User: I want to learn what makes a minibinder better against the B30.2/SPRY domain-containing protein from Pleurodeles waltl. These are the two chains I'm starting from.
Target: MDPDTAQWWLTLSEDGRSVRHGDRVQGLPDSPQRFNPVIAVLGRERLGSGRHYWEVEVGDKTGWTLGVCDEAVTRKGKISLSPDNGYWVVWLSDGEYQAATSPPTLLTPRVPPRTVAFFLDYEAGRLSLYNVDDRSLLFTFSGASFPPTLRPFFSPHLREGGRNAGALRILPVTGRE
Starting binder: LLEEEMRLIKRFYELMSENPAVKAEGEDINVRLSKVAMGFENDDEEWDRIISEIRALVNKYEQ

Predicted structure:
Amino acid sequence: MDPDTAQWWLTLSEDGRSVRHGDRVQGLPDSPQRFNPVIAVLGRERLGSGRHYWEVEVGDKTGWTLGVCDEAVTRKGKISLSPDNGYWVVWLSDGEYQAATSPPTLLTPRVPPRTVAFFLDYEAGRLSLYNVDDRSLLFTFSGASFPPTLRPFFSPHLREGGRNAGALRILPVTGRE
Amino acid sequence: LLEEEMRLIKRFYELMSENPAVKAEGEDINVRLSKVAMGFENDDEEWDRIISEIRALVNKYEQ
């Protein structure tokens, strides 16, 4: 995860593989690349071709948004989560899982995901999200016109008085990345 | 315009981190700000209302 993009409430682990909403603002300088006020951070990888696989542990968090975005997305001010605005994401919010279509598509996973897997096929215009816990498909974005550079997108959402204080964690590679 | 709002929000965050009274008073505003910013709720009117509330809070504790 790229600390230059991290919103000031976010705490990154030393190895840069996990992010959570902290209870204190970090003393990081402002940057054109830093999100404000959107609670988000980008992955370091620049995805512009090929096939990519990664897993993110969400644990028992009550809110999160995960996927990829256009590197060129606006960092300052409000965003709108849709492919037309450069976002290919799924979220958990207010007890509901939804994919960022226009309008959002409600998802009904049989088992609450604890780990979400991502498979990006850039040339095919496809991003598939899987629930690792039961090996089911959560959603597929297909027919996408991906921009030249995609970045992984991570939002742990607010900590909600501790109920949502858990981290998003990029799991160690299995050697296939 | 947007730059002013971004500086105001940064100052709001700093005050919340420094002052427990500001953190307590600003918590609802911060929740609403986060939801509007992420696009989960509402429109430009709610954004403007939130910004106005932030400005009032910042002015109150900058005295």
């Amino acid at each position: 995860m790229d600390p230059d993009t991290a919103q000031w409430w976010l705490t990154l682990s030393e190895d840069g593989r996990s992010v959570r909403h902290g209870d204190r603002v970090q003393g990081l300088p402002d940057s054109p690349q830093r999100f404000n006020p959107v609670i988000a951070v980008l992955g370091r990888e620049r995805l512009g071709s090929g096939r990519h696989y990664w897993e993110v542990e969400v644990g028992d968090k009550t809110g999160w948004t995960l996927g990829v975005c256009d590197e060129a997305v606006t960092r300052k001010g409000k965003i709108s989560l849709s492919p037309d605005n450069g976002y290919w994401v799924v979220w958990l919010s207010d007890g509901e899982y939804q994919a960022a279509t226009s309008p959002p598509t409600l998802l009904t996973p049989r088992v609450p995901p604890r780990t979400v897997a991502f498979f990006l096929d850039y040339e095919a215009g496809r991003l598939s999200l899987y629930n690792v816990d039961d090996r089911s498909l959560l959603f597929t974005f297909s027919g996408a016109s991906f921009p030249p550079t995609l970045r992984p997108f991570f939002s742990p959402h607010l900590r909600e008085g501790g109920r949502n204080a858990g981290a998003l964690r990029i799991l160690p590679v299995t050697g296939r990345e | 315009l947007l730059e002013e709002e971004m500086r105001l929000i940064k100052r709001f965050y700093e005050l919340m981190s420094e002052n427990p009274a500001v953190k307590a008073e600003g918590e609802d505003i911060n929740v609403r700000l986060s939801k509007v910013a992420m696009g989960f709720e509402n429109d430009d009117e709610e954004w403007d209302r939130i910004i106005s509330e932030i400005r009032a809070l910042v002015n109150k504790y900058e005295q």
How does this design sit on the target?

Model: It uses three helices and a loop. On helix 1, Tyr13 packs on target Trp8, Trp9 and Val25 and hydrogen-bonds to target Gln7, while Met6 lies against target Asn36, Pro37, Lys76 and Gly77. On helix 2, Ala37 packs on target Pro37 and Val38, and its backbone pairs with that of target Ile79. The loop places Met38 and Phe40 over a nonpolar area that includes target Leu81. On helix 3, Asp44 forms a salt bridge with target Lys78, and Trp47 packs beside it. The structures and binding effects discussed here are plausible, but they are all computed, not measured.

User: The first candidate combines Leu1→Asp, Ser34→Ala and Phe40→Val. What do these mutations do?

Model: Leu1 has no steady target contact, Ser34 packs on target Leu158, and Phe40 packs on target Leu81, Trp91 and His157. The candidate is predicted to strengthen binding by a large margin, so all three mutations carry forward into the reference. Ala34 stays on Leu158, and Val40 touches target Trp91 and Pro104. Met38 now also reaches target Ile79, Phe153 and Ser155. Perhaps the smaller Val40 leaves Met38 more room, though the three mutations cannot be separated.

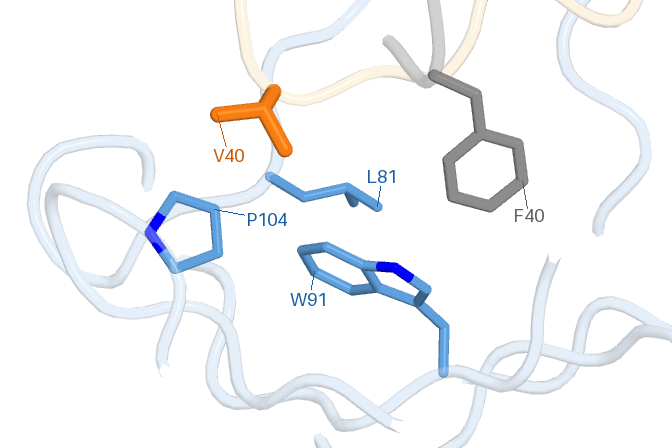
Phe40→Val, with the old binder laid onto the new pose: old side chain gray, new one orange, and target Leu81, Trp91 and Pro104 blue. Only one of the repeated predictions is pictured each time, with dashes for its possible hydrogen bonds; the discussion ignores those that don't recur across predictions.

User: On that reference, what about Ser17→Trp, Asn30→Ile and Val31→Leu?

Model: In the reference, Ser17 only grazes target Val25, Asn30 packs on target Trp9, and Val31 packs on target Leu158. Together the mutations are predicted to be strongly damaging, and the reference stands. Trp17 makes only slight contact with target Arg24 and Val25, Ile30 has little hold on Trp9 or Leu158, and Leu31 keeps its place. Met16 also loses Trp9, and the backbone hydrogen bond from Met6 to target Asn36 disappears. The bulk of Trp17 may disturb helix 1.

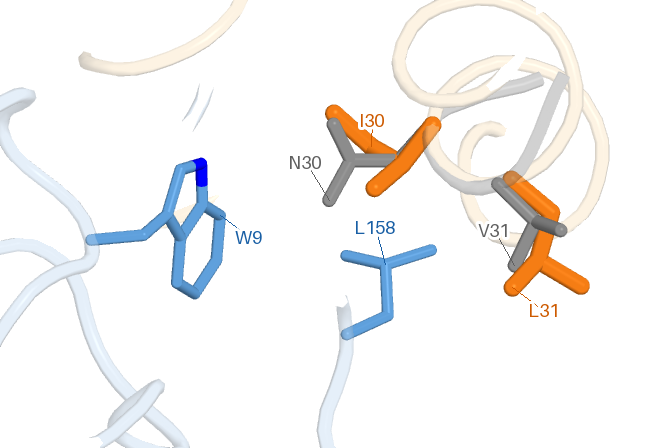
Asn30→Ile and Val31→Leu near target Trp9 and Leu158.

User: Next come Leu2→Arg, Leu33→Lys and Val36→Ile. What were the old residues touching?

Model: Leu2 packs on target Lys76, Leu33 on target Pro37, and Val36 lightly meets target Lys78. This candidate is predicted to weaken binding greatly, so the reference is unchanged. The model does not settle on a placement, so no new contacts can be read. A likely factor is charge: two new positive side chains arrive near a surface that already carries target lysines.

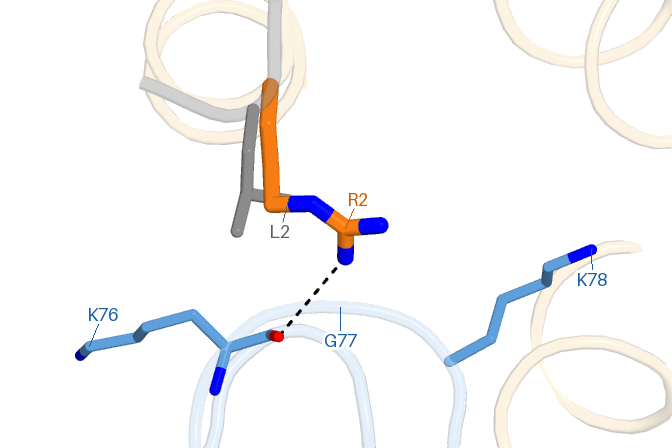
Leu2→Arg near target Lys76, Gly77 and Lys78.

User: And Tyr13→Asn, Asn30→Ala, Ala37→Lys and Asn42→Ser together?

Model: Tyr13 packs on target Trp8 and Trp9 and hydrogen-bonds to Gln7; Asn30 packs on Trp9. Ala37 sits on target Pro37 and Val38 with its backbone bonded to Ile79, and Asn42 hydrogen-bonds to target Lys78. The set is predicted to be severely damaging and is not kept. Again, the binder's position is too uncertain to describe replacement contacts. Lys37 probably fits poorly, being long and charged where small, nonpolar Ala37 had been.

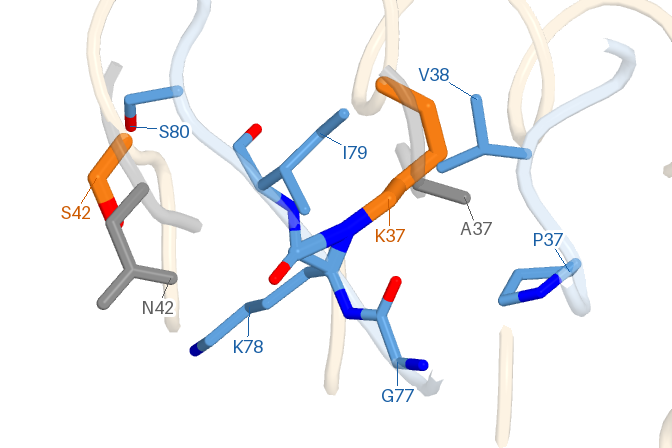
Ala37→Lys and Asn42→Ser near target Pro37, Val38, Gly77, Lys78, Ile79 and Ser80.

User: Consider Met6→Phe, Leu33→Phe, Ala37→Val and Asp44→Ser on the same reference.

Model: Met6 packs on target Asn36, Lys76 and Gly77, and its backbone hydrogen-bonds to Asn36. Leu33 covers target Pro37, Ala37 touches Pro37 and Val38 and pairs with Ile79, and Asp44 has its salt bridge to target Lys78. Binding is predicted to weaken sharply, leaving the reference in place. No trustworthy arrangement emerges for the new side chains. Losing the negative charge opposite Lys78 is one plausible cause among the four mutations.

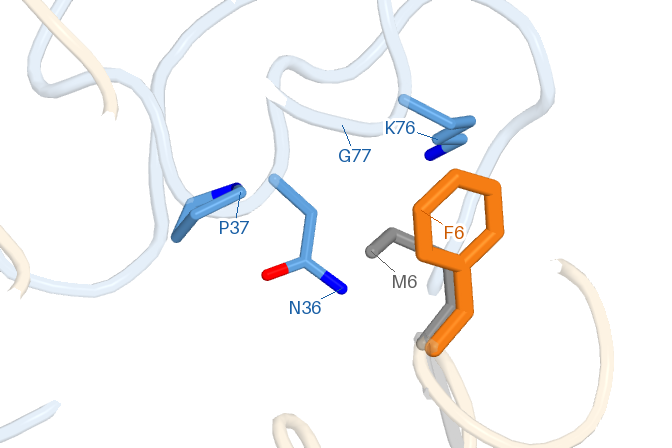
Met6→Phe, with the variant laid onto the earlier design's pose, near target Asn36, Pro37, Lys76 and Gly77.

User: What follows from Leu2→Glu, Tyr13→Val and Asn42→Gln?

Model: The residues replaced are Leu2 on target Lys76, Tyr13 on target Trp8 and Trp9 with its bond to Gln7, and Asn42 with its hydrogen bond to Lys78. The combination is predicted to be highly damaging; the reference does not move. Glu2 hardly meets Lys76. Val13 packs on Trp9 and Val25 but loses Trp8 and Gln7, while Gln42 packs on Lys78 without the hydrogen bond. Val40 gains a backbone hydrogen bond to target Ser80. These contacts do not show which change matters most.

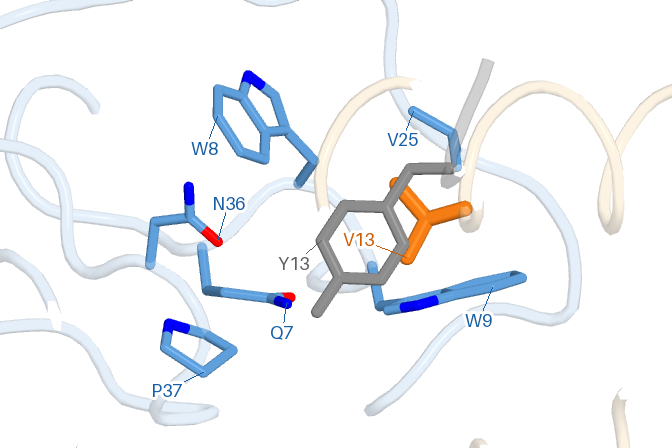
Tyr13→Val near target Gln7, Trp8, Trp9, Val25, Asn36 and Pro37.

User: Now take Leu2→Glu again, with Asn30→Ser, Ala34→Ser and Met38→Lys.

Model: Leu2 packs on target Lys76, Asn30 on Trp9 and Ala34 on Leu158. Met38 spans target Val38, Ile79, Leu81, Phe153 and Ser155. The candidate is predicted to bind far more weakly, so none of it is adopted. Glu2 and Ser30 have no steady contact, Ser34 stays on Leu158, and Lys38 keeps only Ile79. The backbone pairing of Gly39 with target Leu81 is also lost. A charged Lys38 is probably a poor match for this largely nonpolar area.

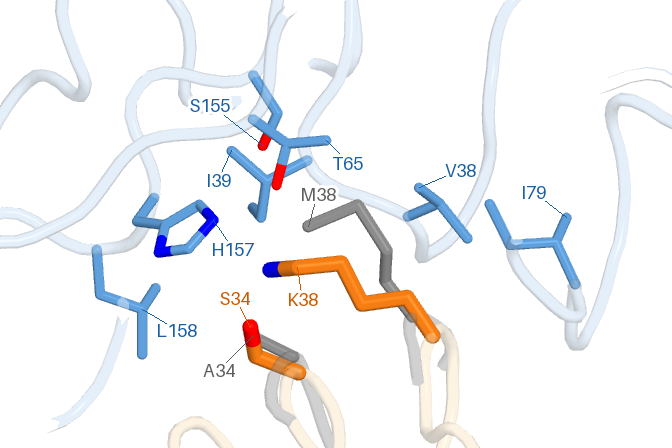
Met38→Lys and Ala34→Ser near target Val38, Ile39, Thr65, Ile79, Ser155, His157 and Leu158.

User: How about Glu18→Asp, Ala21→Ser, Lys23→Arg and Gly39→Gln?

Model: Glu18 and Ala21 have no steady target contact. Lys23 hydrogen-bonds to the backbone of target Asp23, and Gly39 pairs backbone to backbone with target Leu81. This candidate is predicted to be advantageous, and all four mutations join the reference. Arg23 keeps its hydrogen bond and also packs on target Trp9; Gln39 keeps the backbone pairing. Ser17 gains a hydrogen bond to the backbone of target Val25. The added Arg23 contact with an aromatic ring may help, but the set doesn't isolate it.

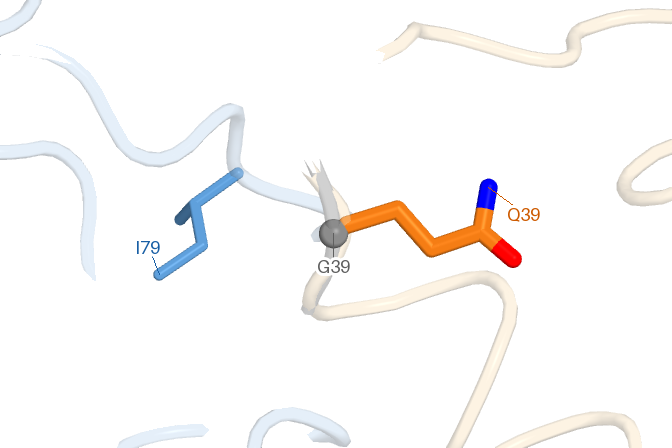
Gly39→Gln near target Ile79.

User: From this updated reference, try Met16→Ile, Leu33→Ile, Ala37→Val and Gln39→His.

Model: Met16 packs on target Trp9, and Leu33 on Pro37. Ala37 touches target Pro37, Val38 and Lys78 and pairs with Ile79, while Gln39 pairs with Leu81. The mutations are predicted to weaken binding, and the reference remains. Ile16, Ile33 and Val37 preserve the listed contacts, and His39 adds several around target Lys78, Ile79 and Ser80. Elsewhere, Asn42 loses its hydrogen bond to Lys78, and Met38 loses Val38. Since there are gains as well as losses, the contacts do not clearly explain the result.

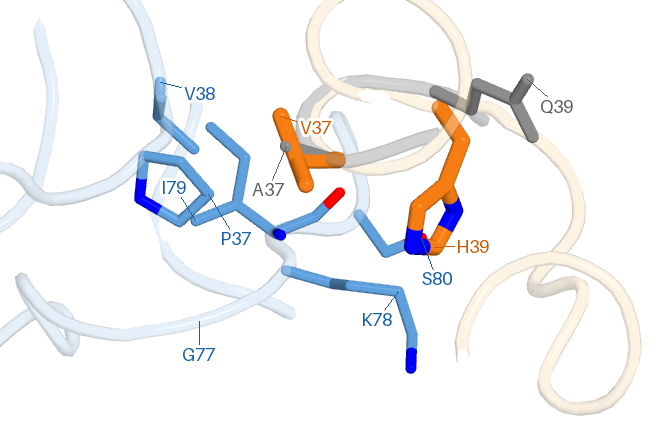
Ala37→Val and Gln39→His near target Pro37, Val38, Gly77, Lys78, Ile79 and Ser80.

User: What would Leu2→Gln, Met6→Gln, Ser17→Leu and Met38→His change?

Model: They replace Leu2 on target Lys76, Met6 on Asn36, Lys76 and Gly77, Ser17 at Val25, and Met38 across Val38, Ile79, Leu81, Phe153 and Ser155. Predicted binding falls heavily, and the reference is retained. Gln2 finds no steady contact, Gln6 hydrogen-bonds to Asn36 but packs only on Lys76, Leu17 stays on Val25 without the hydrogen bond, and His38 keeps only Leu81. Arg23 also loses both its contacts. Replacing nonpolar side chains with polar ones likely costs useful packing.

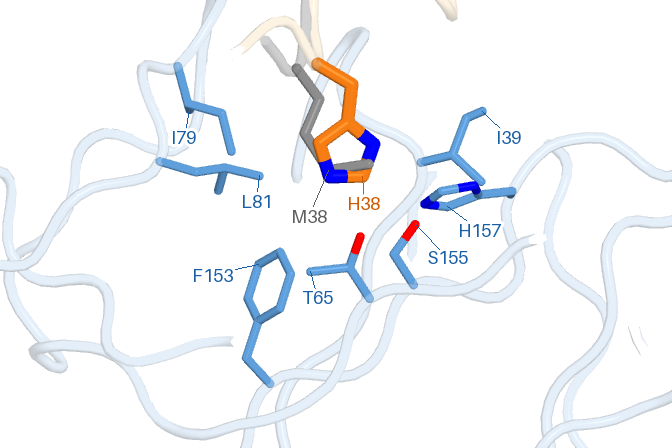
Met38→His near target Ile39, Thr65, Ile79, Leu81, Phe153, Ser155 and His157.

User: And Met6→Asp, Leu33→Lys, Ala37→Gly and Glu41→Ser?

Model: Met6 packs on target Asn36, Lys76 and Gly77, Leu33 on Pro37, and Ala37 on Pro37, Val38 and Lys78; Glu41 just brushes Ser80. The group is predicted to be very damaging and is set aside. Asp6 keeps the backbone hydrogen bond to Asn36 and adds one from its side chain, but its packing is gone. Lys33 still packs on Pro37, Gly37 keeps only its backbone pairing with Ile79, and Ser41 changes little. The missing nonpolar packing at 6 and 37 may outweigh the extra hydrogen bond.

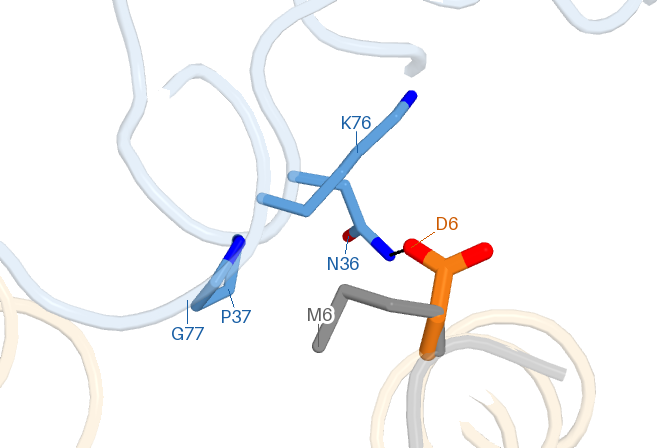
Met6→Asp near target Asn36, Pro37, Lys76 and Gly77.

User: Next, Leu2→Gln, Met6→His, Ala37→Phe and Met38→Gln.

Model: Leu2 and Met6 both pack on target Lys76, with Met6 also on Asn36 and Gly77. Ala37 fits against Pro37, Val38 and Lys78, and Met38 covers the nonpolar area around Leu81 and Phe153. The candidate is predicted to weaken binding drastically; the reference holds. His6 hydrogen-bonds to target Asp30 and Asn36, and Gln38 to Ser93 and His157. Gln2 has no steady contact, and Phe37 keeps only Val38, losing its pairing with Ile79. Phe37 is probably too large to preserve Ala37's close fit.

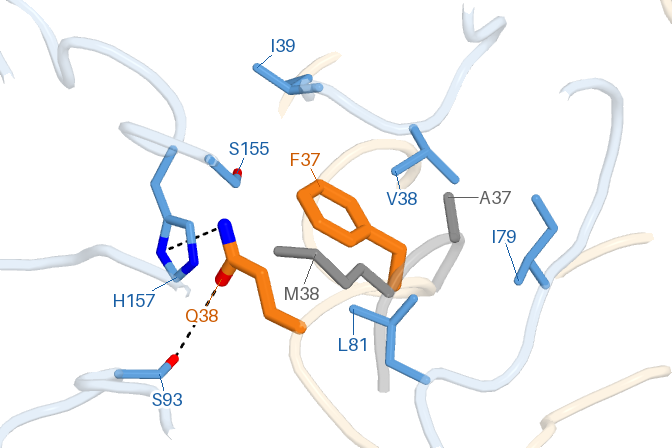
Met38→Gln and Ala37→Phe, with the old binder laid onto the new pose, near target Val38, Ile39, Ile79, Leu81, Ser93, Ser155 and His157.

User: Does Arg23→Lys fit here, alongside Ala34→Asn and Val40→Pro?

Model: Arg23 packs on target Trp9 and hydrogen-bonds to the Asp23 backbone, Ala34 packs on Leu158, and Val40 on Trp91 and Pro104. The trio is predicted to weaken binding, so the reference keeps its residues. Lys23 retains the hydrogen bond but loses Trp9. Asn34 touches Ile39 as well as Leu158, and Pro40 keeps both of Val40's contacts. Ala37 loses Pro37 and Val38. The lost Arg23 packing may contribute, though it is not isolated.

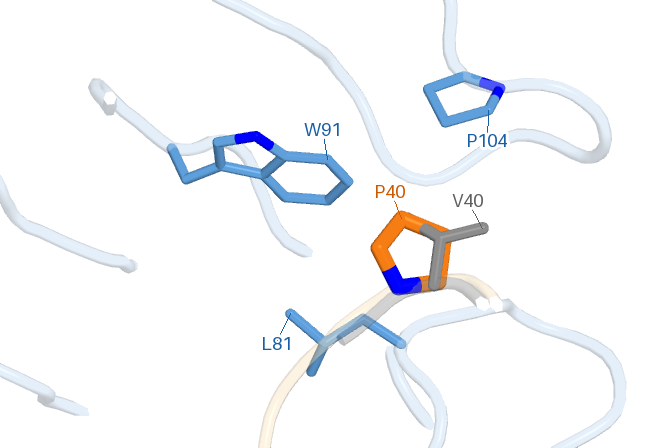
Val40→Pro near target Leu81, Trp91 and Pro104.

User: What about Tyr13→Leu, Ser21→Asp, Ala37→Ser and Val40→Pro?

Model: Tyr13 packs on target Trp8 and Trp9 and bonds to Gln7. Ser21 has no steady contact, Ala37 touches Pro37, Val38 and Lys78, and Val40 meets Trp91 and Pro104. This set is predicted to be tolerated, with binding about the same, but it isn't carried forward. Leu13 packs on Trp9 and makes a backbone hydrogen bond to it. Ser37 keeps Val38, Lys78 and the Ile79 pairing, and Pro40 keeps its contacts. Ser17 gains Trp9 and Arg24, while Leu2 loses Lys76. Leu13 may work because it is still a sizeable nonpolar side chain against Trp9.

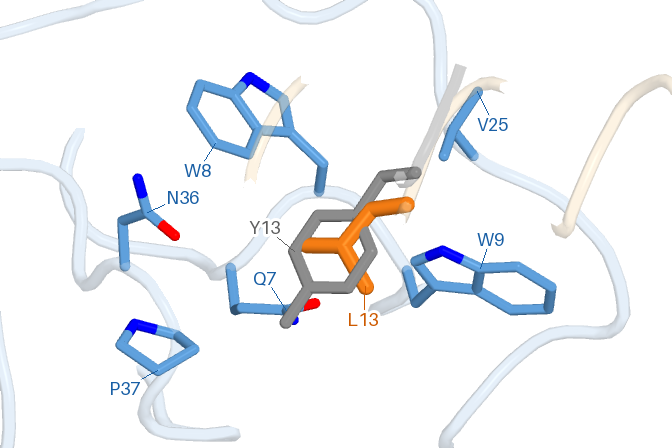
Tyr13→Leu near target Gln7, Trp8, Trp9, Val25, Asn36 and Pro37.

User: Then Met16→Leu, Ser17→Phe, Asp44→Leu and Trp47→Thr?

Model: Met16 packs on target Trp9, and Ser17 contacts Val25 and hydrogen-bonds to its backbone. Asp44 has the salt bridge to Lys78, and Trp47 packs on Pro37, Gly77 and Lys78. The candidate is predicted to be profoundly damaging, and the reference is kept. With no dependable placement, the new contacts remain unknown. Leu44 cannot replace the charge pairing with Lys78, which probably accounts for part of the loss.

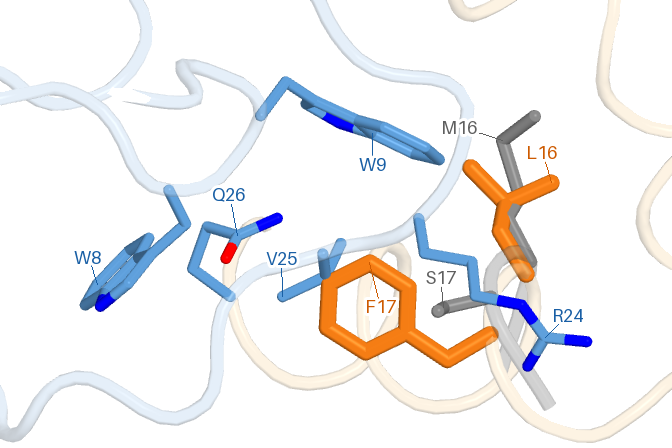
Ser17→Phe and Met16→Leu, with the variant laid onto the earlier design's pose, near target Trp8, Trp9, Arg24, Val25 and Gln26.

User: And Lys10→Met, Met16→Asn and Ala37→Leu?

Model: Lys10 packs on target Trp8, Met16 on Trp9, and Ala37 on Pro37, Val38 and Lys78 while pairing with Ile79. Binding is predicted to weaken very substantially, so these mutations are left out. The predicted complex is too unsettled to assign new contacts. Leu37 may crowd a position where Ala37 fits closely, but the other two mutations could matter as well.

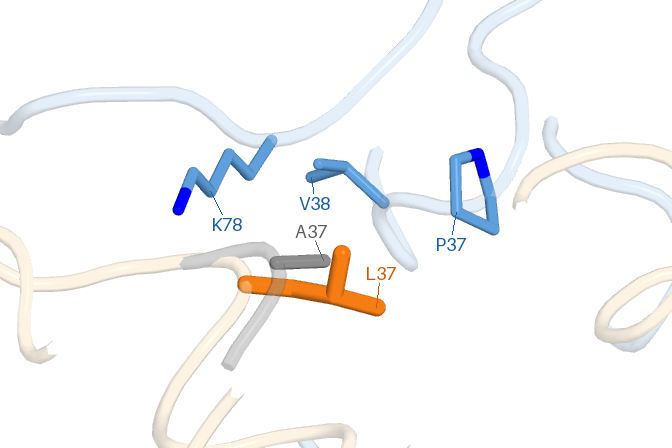
Ala37→Leu near target Pro37, Val38 and Lys78.

User: Which design is the overall best?

Model: It is the reference carrying Leu1→Asp, Ser34→Ala, Phe40→Val, Glu18→Asp, Ala21→Ser, Lys23→Arg and Gly39→Gln. It is predicted to bind far better than the starting design, with a confidently modelled interface.
Final binder: DLEEEMRLIKRFYELMSDNPSVRAEGEDINVRLAKVAMQVENDDEEWDRIISEIRALVNKYEQ

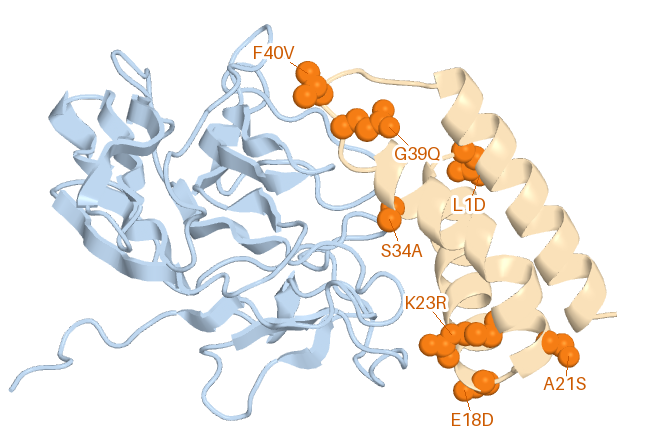
The whole final complex, with the target pale blue, the binder pale orange, and side chains that differ from the start shown as orange spheres.

User: What does this target seem to want from a binder?

Model: The predictions favor nonpolar side chains at Leu2, Met6 and Leu33, facing target Lys76, Asn36 and Pro37; polar or charged replacements there appear only in weakened sets. Near target Trp9, they favor Met16, a small Ser17, and Tyr13 or perhaps Leu13. Arg23 adds contact with Trp9 while holding the Asp23 backbone.

Position 37 favors a small residue: Ala is best supported, Ser appears in a tolerated set, and larger or charged choices appear only in weakened ones. Met38 suits the nonpolar area around target Ile79, Leu81 and Phe153; Lys, His and Gln all coincide with large losses. Val40 works beside Trp91 and Pro104, and Pro40 may be acceptable, since it appears in one weakened set and one tolerated set. Around target Lys78, the predictions favor keeping Asp44's negative charge, Asn42's hydrogen bond and Trp47's broad packing.

What to avoid, then, is extra positive charge near the target's lysines, bulk at 17 or 37, and polar groups in place of Met38. Every candidate combines several mutations, so these are patterns rather than proven effects of single residues.